The target is a DUF736 domain-containing protein from Alphaproteobacteria.

Target sequence: MATIGTFSQKEGKWTGTIRTMTINVKAQMVPVAEPVEDGPAFRIFAGGAELGAAWREESKDGETPYLAVKLDDPGFDKPIRAAFFEKEEDGSGVLVWNRQKLN

Starting nanobody, numbered sequentially along its chain: EVQLVESGGGLVQPGGSLRLSCAASGFLVRENFMSWVRQAPGKGLEWIGRITIVALLAYNPSLKSLVTISRDNSKNTLYLQMNSLRAEDTATYYCAKDILIIDSSGLEPIMDYWGQGTTVTVSS

Predicted structure:
Amino acid sequence: MATIGTFSQKEGKWTGTIRTMTINVKAQMVPVAEPVEDGPAFRIFAGGAELGAAWREESKDGETPYLAVKLDDPGFDKPIRAAFFEKEEDGSGVLVWNRQKLN
Amino acid sequence: EVQLVESGGGLVQPGGSLRLSCAASGFLVRENFMSWVRQAPGKGLEWIGRITIVALLAYNPSLKSLVTISRDNSKNTLYLQMNSLRAEDTATYYCAKDILIIDSSGLEPIMDYWGQGTTVTVSS
Repeated sequence: MATIGTFSQKEGKWTGTIRTMTINVKAQMVPVAEPVEDGPAFRIFAGGAELGAAWREESKDGETPYLAVKLDDPGFDKPIRAAFFEKEEDGSGVLVWNRQKLN
Repeated sequence: EVQLVESGGGLVQPGGSLRLSCAASGFLVRENFMSWVRQAPGKGLEWIGRITIVALLAYNPSLKSLVTISRDNSKNTLYLQMNSLRAEDTATYYCAKDILIIDSSGLEPIMDYWGQGTTVTVSS
């Protein structure tokens, strides 16, 4: 499991960085003003480019709230799926990724 | 090498309190989801609760009023505080390092590595 991004919240918007071996960008998670049922809660930008979106979810056991993040770009081989966890005590958050287990 | 060593178990009287410790090595507690789980004699596993990498706590609703999970990142140690213990709380208590499965179907925390357990007996 890897932390691939760190963010802080101001005025409802998350600002931070996404850093991997191939991605190193400043990014923003901008709240959707009029969210629809089953639609994203945030849109994710790197500069002027829309990189993806985030949805409010709970873990499969129903016990852990998180943001399900999907990042995609024509330059990616496949979409990046990650989980975002908000650190309530200071308004910071972390974006976490893990490679799927193979049998 | 991932290792988890639980301690602090023993015999306690009903109504008593006990704090269990889980010393971790080979990884950082602050960078992982960590769980407590117990198994009473002759019973299945019962998940107690979890602390996330952002220190968000989740508890089994049936145990929420009886237990408190905490960590000390400087000692790389997870704790389980138990209060108002009853005979039904007699069990072997395990800590676990969770792995997250993150895919299109969602997020699933799975207890990947377990300690050897520490036994708590609640008896007069």

All structures and binding changes described here are computed predictions, not measurements.

The binder with I99N should bind the target more avidly than the starting design, according to the prediction. Position 99 lies in the binder's CDR3, where isoleucine only grazes target N98. Asparagine is similar in size but ends in an amide, which can both donate and accept hydrogen bonds, and it forms one with N98. The gain plausibly comes from turning a marginal contact into a definite one. I99N is carried forward, and this mutant becomes the parent sequence, meaning the best design so far, on which further changes are made.

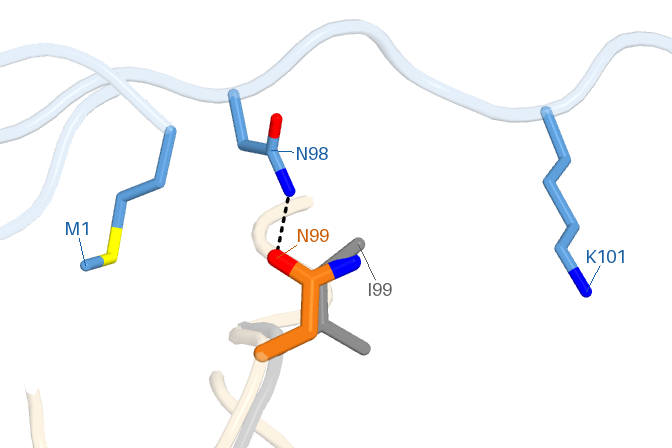
I99N is shown with the old side chain in gray, the new one in orange, and target M1, N98 and K101 in blue. Here and below, any dashes link polar atoms that lie close in one sampled model; a bond that most other predictions lack is treated as absent in the text.

Adding S104N to the binder is predicted to make binding no different. Serine at this CDR3 position rests against target R81, and asparagine does the same. Although the amide could in principle accept a hydrogen bond from arginine, no such bond appears, so the extra atoms seem to add little. The parent sequence keeps S104.

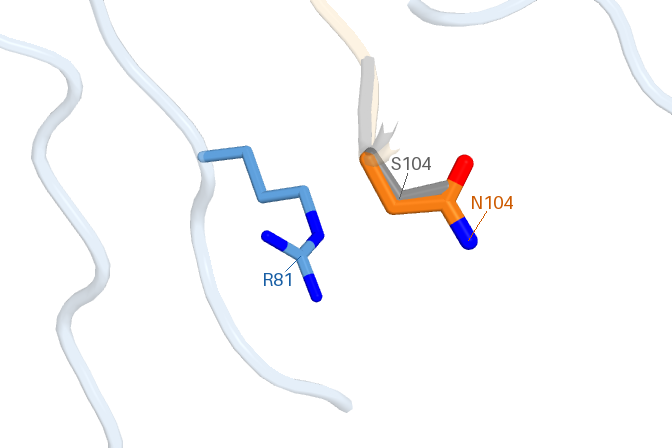
The binder's S104N change is shown beside target R81.

S105G is expected to make the binder hold the target about as well as before. The serine, also in CDR3, forms a hydrogen bond with target K60, whereas glycine has no side chain and only brushes that lysine. The bond therefore seems dispensable, perhaps because water can satisfy the same groups nearly as well. With nothing gained, S105 stays.

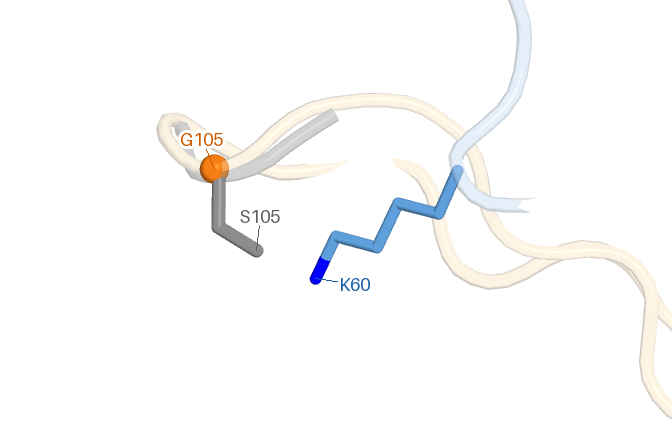
The binder's S105G change is shown beside target K60.

Predicted binding to the target after F33I is sharply reduced. F33, in the binder's CDR1, lies against target F85, and isoleucine still reaches that ring. Elsewhere, binder V54 picks up target V94 while binder I102 loses target A83. A likely reading is that a flat aromatic ring fits against F85 in a way that a shorter, branched side chain cannot, even though both are hydrophobic. The parent sequence keeps F33.

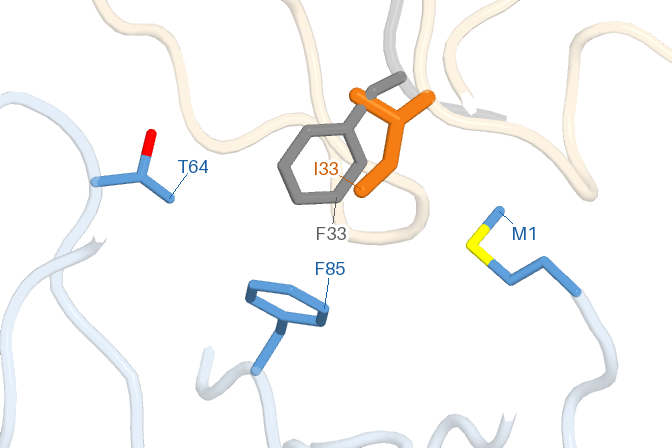
F33I is shown with target M1, T64 and F85.

T52S, when placed in the parent sequence, shifts modelled binding unfavorably. This CDR2 threonine makes only glancing contact with target T64, and serine keeps no consistent contact with the target, although binder V54 again gains target V94. So small a difference in contacts does not readily explain the loss. Threonine's extra methyl group may help shape the loop, and T52 is retained.

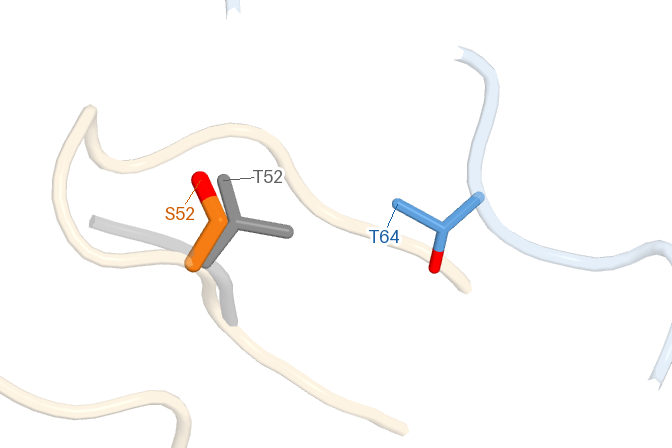
The binder's T52S change is shown beside target T64.

The binder with L107W is predicted to bind far less avidly than the parent sequence. L107, in CDR3, nestles against target S59, Y66 and F85. Its backbone also forms hydrogen bonds with the backbone of target K60 and with Y66. With tryptophan there is no reliable bound arrangement, so new contacts cannot be described. The large double ring probably does not fit the space that leucine occupies, and the change is dropped.

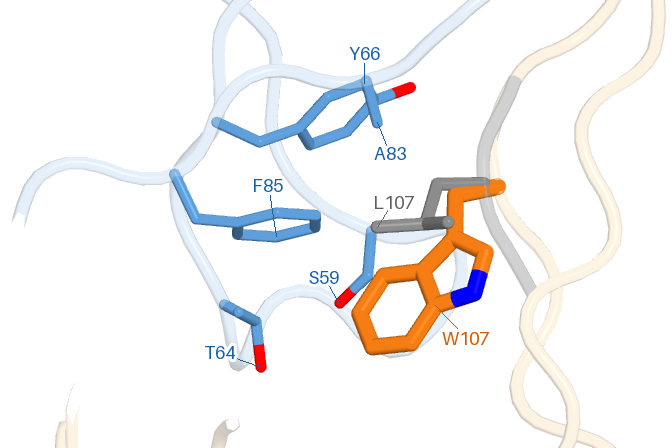
L107W is shown with target S59, T64, Y66, A83 and F85.

Adding N99F should leave computed binding about the same. The hydrogen bond from this CDR3 asparagine to target N98 gives way to packing of the phenylalanine against target N98 and K101, while neighboring binder L100 loses touch with target F85. These gains and losses may cancel. Since two quite different side chains do equally well, what seems to matter is engaging N98 more fully than isoleucine does, by either means. N99 stays in the parent sequence.

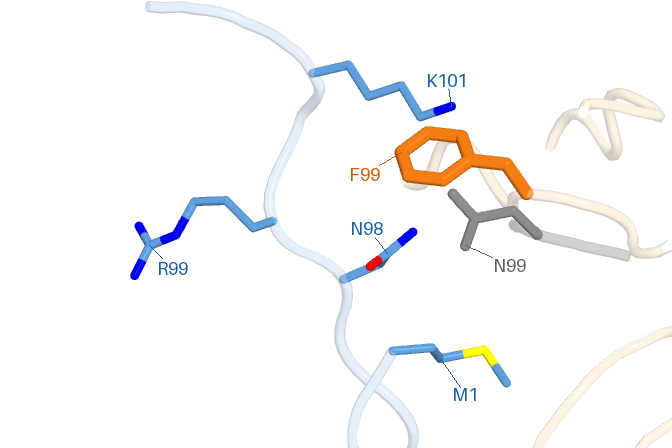
N99F is shown with target M1, N98, R99 and K101.

L56Y makes the binder bind the target better in the prediction. Leucine at this CDR2 position sits against target P65, and tyrosine keeps the same partner, so no new contact accounts for the result. Aromatic rings often stack well on proline, however, and tyrosine may offer P65 a broader, better matched surface. L56Y joins I99N in the parent sequence.

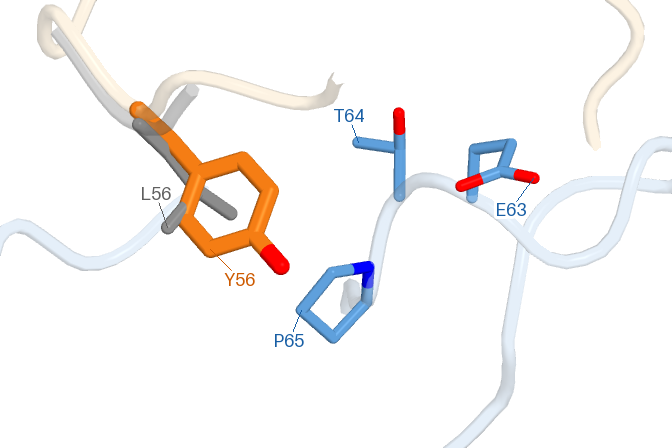
L56Y is shown with target E63, T64 and P65.

Modelled binding after N32F is essentially unchanged. The CDR1 asparagine hardly reaches target M1, while phenylalanine packs against it. An aromatic ring is ordinarily a good partner for methionine, but M1 is at the very end of the target chain, where mobility may limit the value of extra contact. The parent sequence keeps N32.

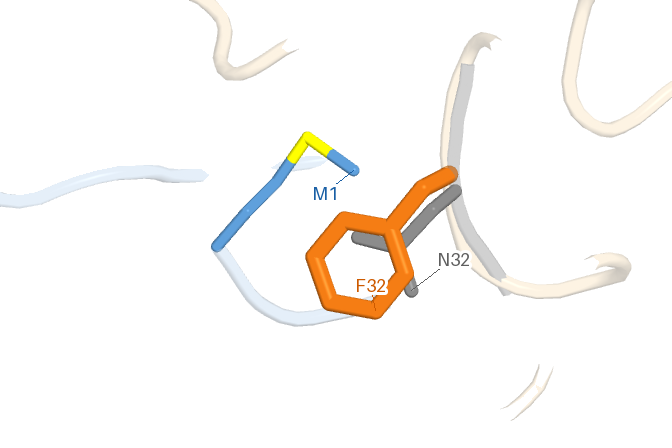
The binder's N32F change is shown beside target M1.

Placing R50Y in the parent sequence shifts predicted binding unfavorably. R50, in CDR2, forms a salt bridge with target D61 and a hydrogen bond with target T64. Tyrosine hydrogen-bonds to both and also packs against D61, but it carries no charge. Elsewhere, binder I53 gains target M1, binder Y56 gains a hydrogen bond to the backbone of target E63, and binder P109 loses target S59. The added contacts do not make up the difference, which suggests that the charge pairing with D61 matters. R50 is retained.

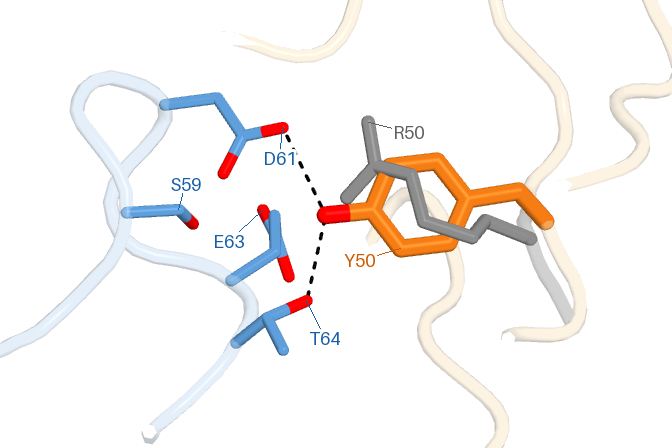
R50Y is shown with target S59, D61, E63 and T64.

The binder with P109F is expected to bind more avidly than the parent sequence. Proline at this CDR3 position touches target S59, and the larger phenylalanine spans both S59 and T64. Other contacts adjust as well: binder F33 gains target M1, and binder framework residue P61 gains target E63. Binder I102 trades target A83 and V96 for R81, which binder S104 no longer contacts. The benefit may come from the ring's wider coverage, from releasing proline's restraint on the backbone, or from both. P109F is carried forward with I99N and L56Y.

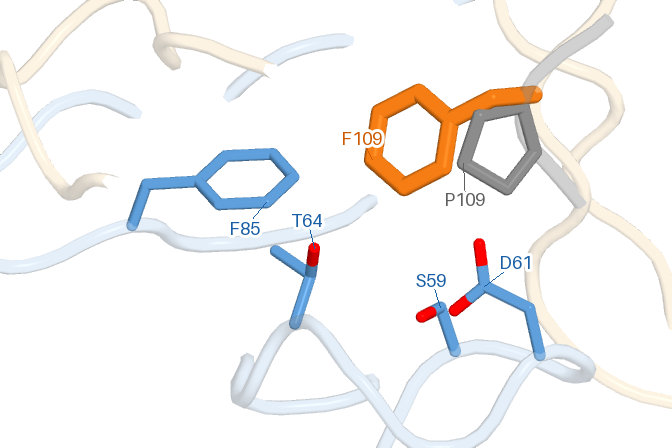
P109F is shown with target S59, D61, T64 and F85.

Adding F33W to the binder is predicted to make binding much weaker. The CDR1 phenylalanine now contacts target M1 and F85. Tryptophan keeps both and adds target V96, and binder E108 gains a salt bridge with target K60, so the contacts alone do not explain the drop. Taken with F33I, the result suggests a site that depends on phenylalanine's particular size and shape, where touching more residues need not mean fitting better. F33 stays.

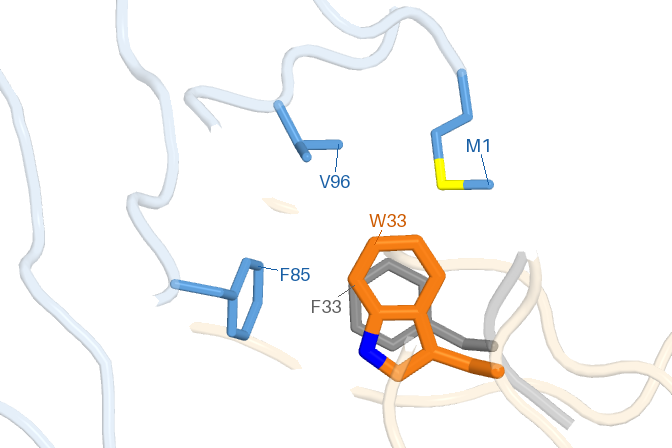
F33W is shown with target M1, F85 and V96.

Y56S is expected to make the binder bind the target worse. In the parent sequence, this CDR2 tyrosine lies against target T64 and P65, whereas serine leaves both and only skims target E86. Binder A58 and P61 also lose their contacts with target E63. New packing of binder V54 on target G93 and V94, and of binder F109 on target F85, does not compensate. Tyrosine has now outperformed both leucine and serine, which supports the idea that a broad ring suits the surface around P65. Y56 is kept.

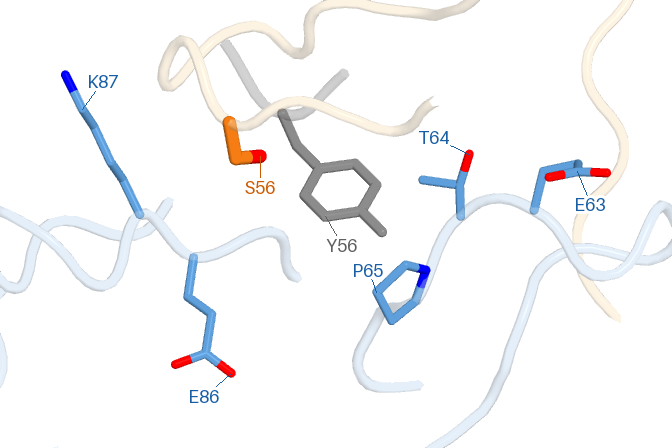
Y56S is shown with target E63, T64, P65, E86 and K87.

Computed binding to the target after L107I is reduced. Isoleucine preserves this CDR3 position's packing against target S59, Y66 and F85, along with its backbone hydrogen bonds to target K60 and Y66. Binder L100 even gains target V96, and binder D103 forms a salt bridge with K60. No lost contact explains the outcome. Isoleucine branches closer to the backbone than leucine does, so it may fill the same space less comfortably. The parent sequence keeps L107.

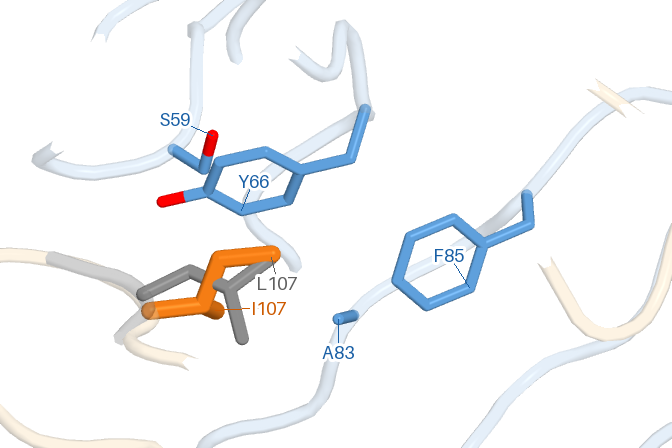
L107I is shown with target S59, Y66, A83 and F85.

V54Y, when placed in the parent sequence, brings a large unfavorable shift in predicted binding. The CDR2 valine rests on the target strand carrying F85, E86 and K87. Tyrosine keeps E86 and K87 and extends to target S92, G93 and V94, but it gives up F85. Binder E108 also gains a salt bridge with target K60. The ring may be too long to sit where valine does, exchanging a compact hydrophobic fit for wider but less useful contact. V54 is retained.

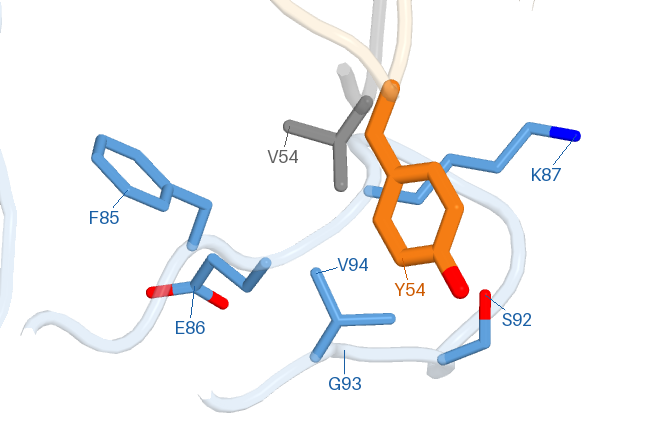
V54Y is shown with target F85, E86, K87, S92, G93 and V94.

The binder with E108D is predicted to bind about as avidly as the parent sequence. Glutamate at this CDR3 position is only lightly in touch with target K60, and aspartate packs against it. The change shortens the side chain while keeping a negative charge near the lysine, which may be why it matters so little. E108 stays.

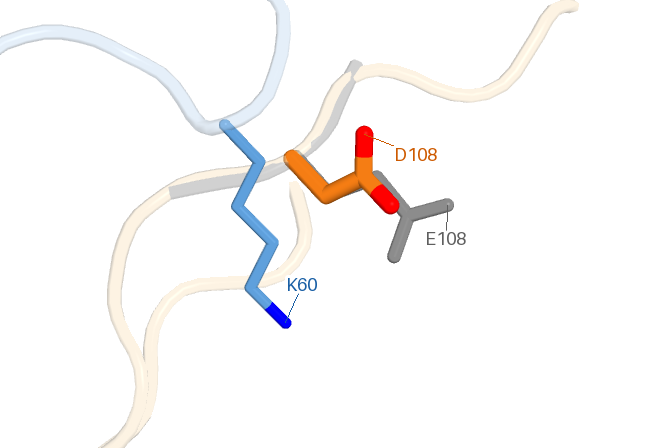
The binder's E108D change is shown beside target K60.

Adding D103Y should make modelled binding weaker. The CDR3 aspartate has only faint contact with target R81 and Q100, while tyrosine lies against K101 and N103 at the target's C-terminal end. Further along the loop, binder S105 loses its hydrogen bond to target K60, and binder L107 loses target F85 as binder F109 gains it. Because S105G gave up that hydrogen bond at no clear cost, disturbed packing at L107 is the likelier cause, though removing the negative charge could also contribute. D103 is kept.

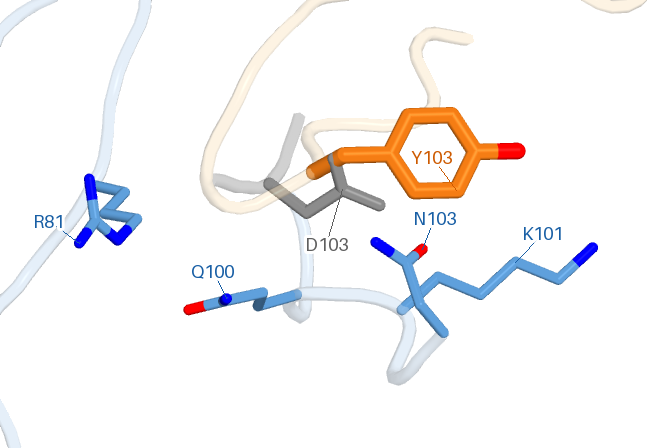
D103Y is shown with target R81, Q100, K101 and N103.

L107D is predicted to make the binder bind the target far worse. Leucine's packing on target S59, Y66 and F85 and its backbone hydrogen bonds have no counterpart to inspect, because this mutant cannot be placed on the target with confidence. Aspartate is close to leucine in shape but is charged, and pulling a charge out of water to sit beside aromatic rings is probably costly. L107 remains in CDR3.

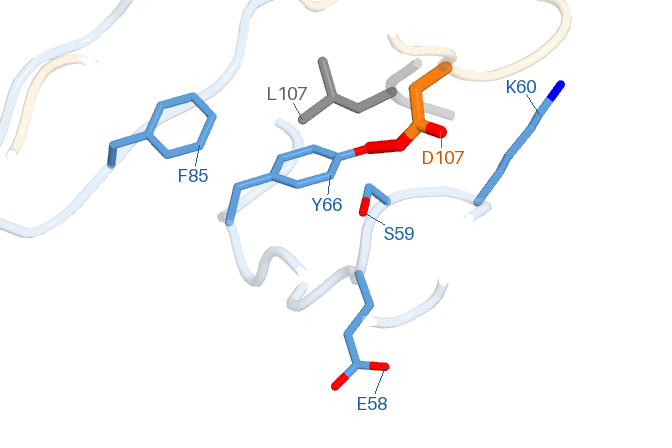
L107D is shown with target E58, S59, K60, Y66 and F85.

Expected binding after L107Y is greatly reduced. An aromatic side chain might seem a natural partner for target Y66 and F85, which leucine contacts along with S59, but the mutant's modelled complex is too uncertain to interpret. Tyrosine, like tryptophan, may simply be too bulky. Together, the changes at this CDR3 position suggest that size, branching and nonpolar character all count. The parent sequence keeps L107.

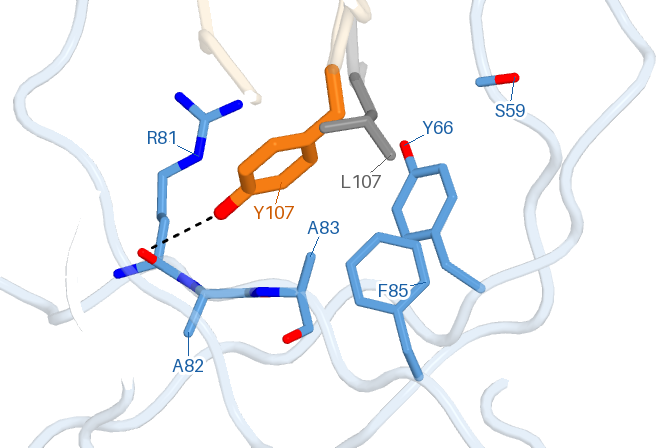
L107Y is shown with target S59, Y66, R81, A82, A83 and F85.

The best design of the series carries I99N, L56Y and P109F. Its predicted binding ranks far above that of the starting design, and its interface is modelled with confidence.

Final sequence: EVQLVESGGGLVQPGGSLRLSCAASGFLVRENFMSWVRQAPGKGLEWIGRITIVAYLAYNPSLKSLVTISRDNSKNTLYLQMNSLRAEDTATYYCAKDNLIIDSSGLEFIMDYWGQGTTVTVSS

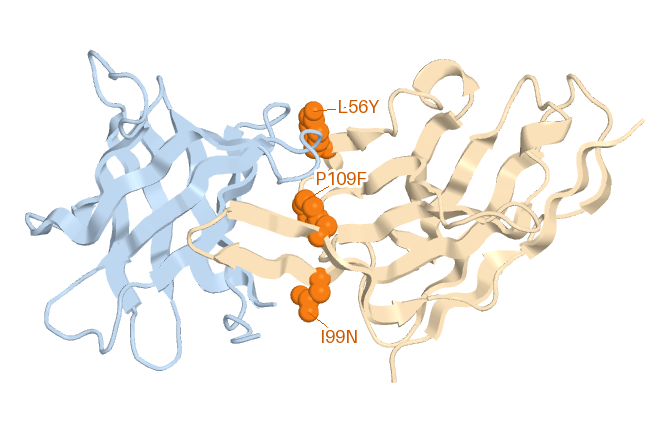
The whole final complex is shown with the target in pale blue, the binder in pale orange, and the side chains that differ from the start as orange spheres.

Against this target, the predictions favor closely fitted hydrophobic side chains around target F85, contributed by all three CDRs. The binder positions most sensitive to the changes tried are F33, V54 and L107. Position 33 does best with phenylalanine, position 54 with compact valine, and position 107 with leucine, whose backbone also bonds to target K60 and Y66. Binder L100 and I102 add nonpolar contact nearby, although no mutant tests their importance.

Along the target's stretch from S59 to P65, the predictions favor a positive charge and aromatic rings: binder R50 paired with target D61, binder Y56 against target T64 and P65, and binder F109 against target S59 and T64. At binder position 99 they favor a side chain that engages target N98, with asparagine and phenylalanine serving about equally. Binder positions 32, 104, 105 and 108 each tolerate the one change tried there, without benefit.

The changes to avoid in the binder, on these predictions, are extra bulk at 33, 54 or 107, isoleucine at 33 or 107, a negative charge at 107, loss of the charge at 50, and a small side chain at 56. Binder T52 and D103 are also best kept, since the replacements tried lower predicted binding even though both residues make little direct contact with the target.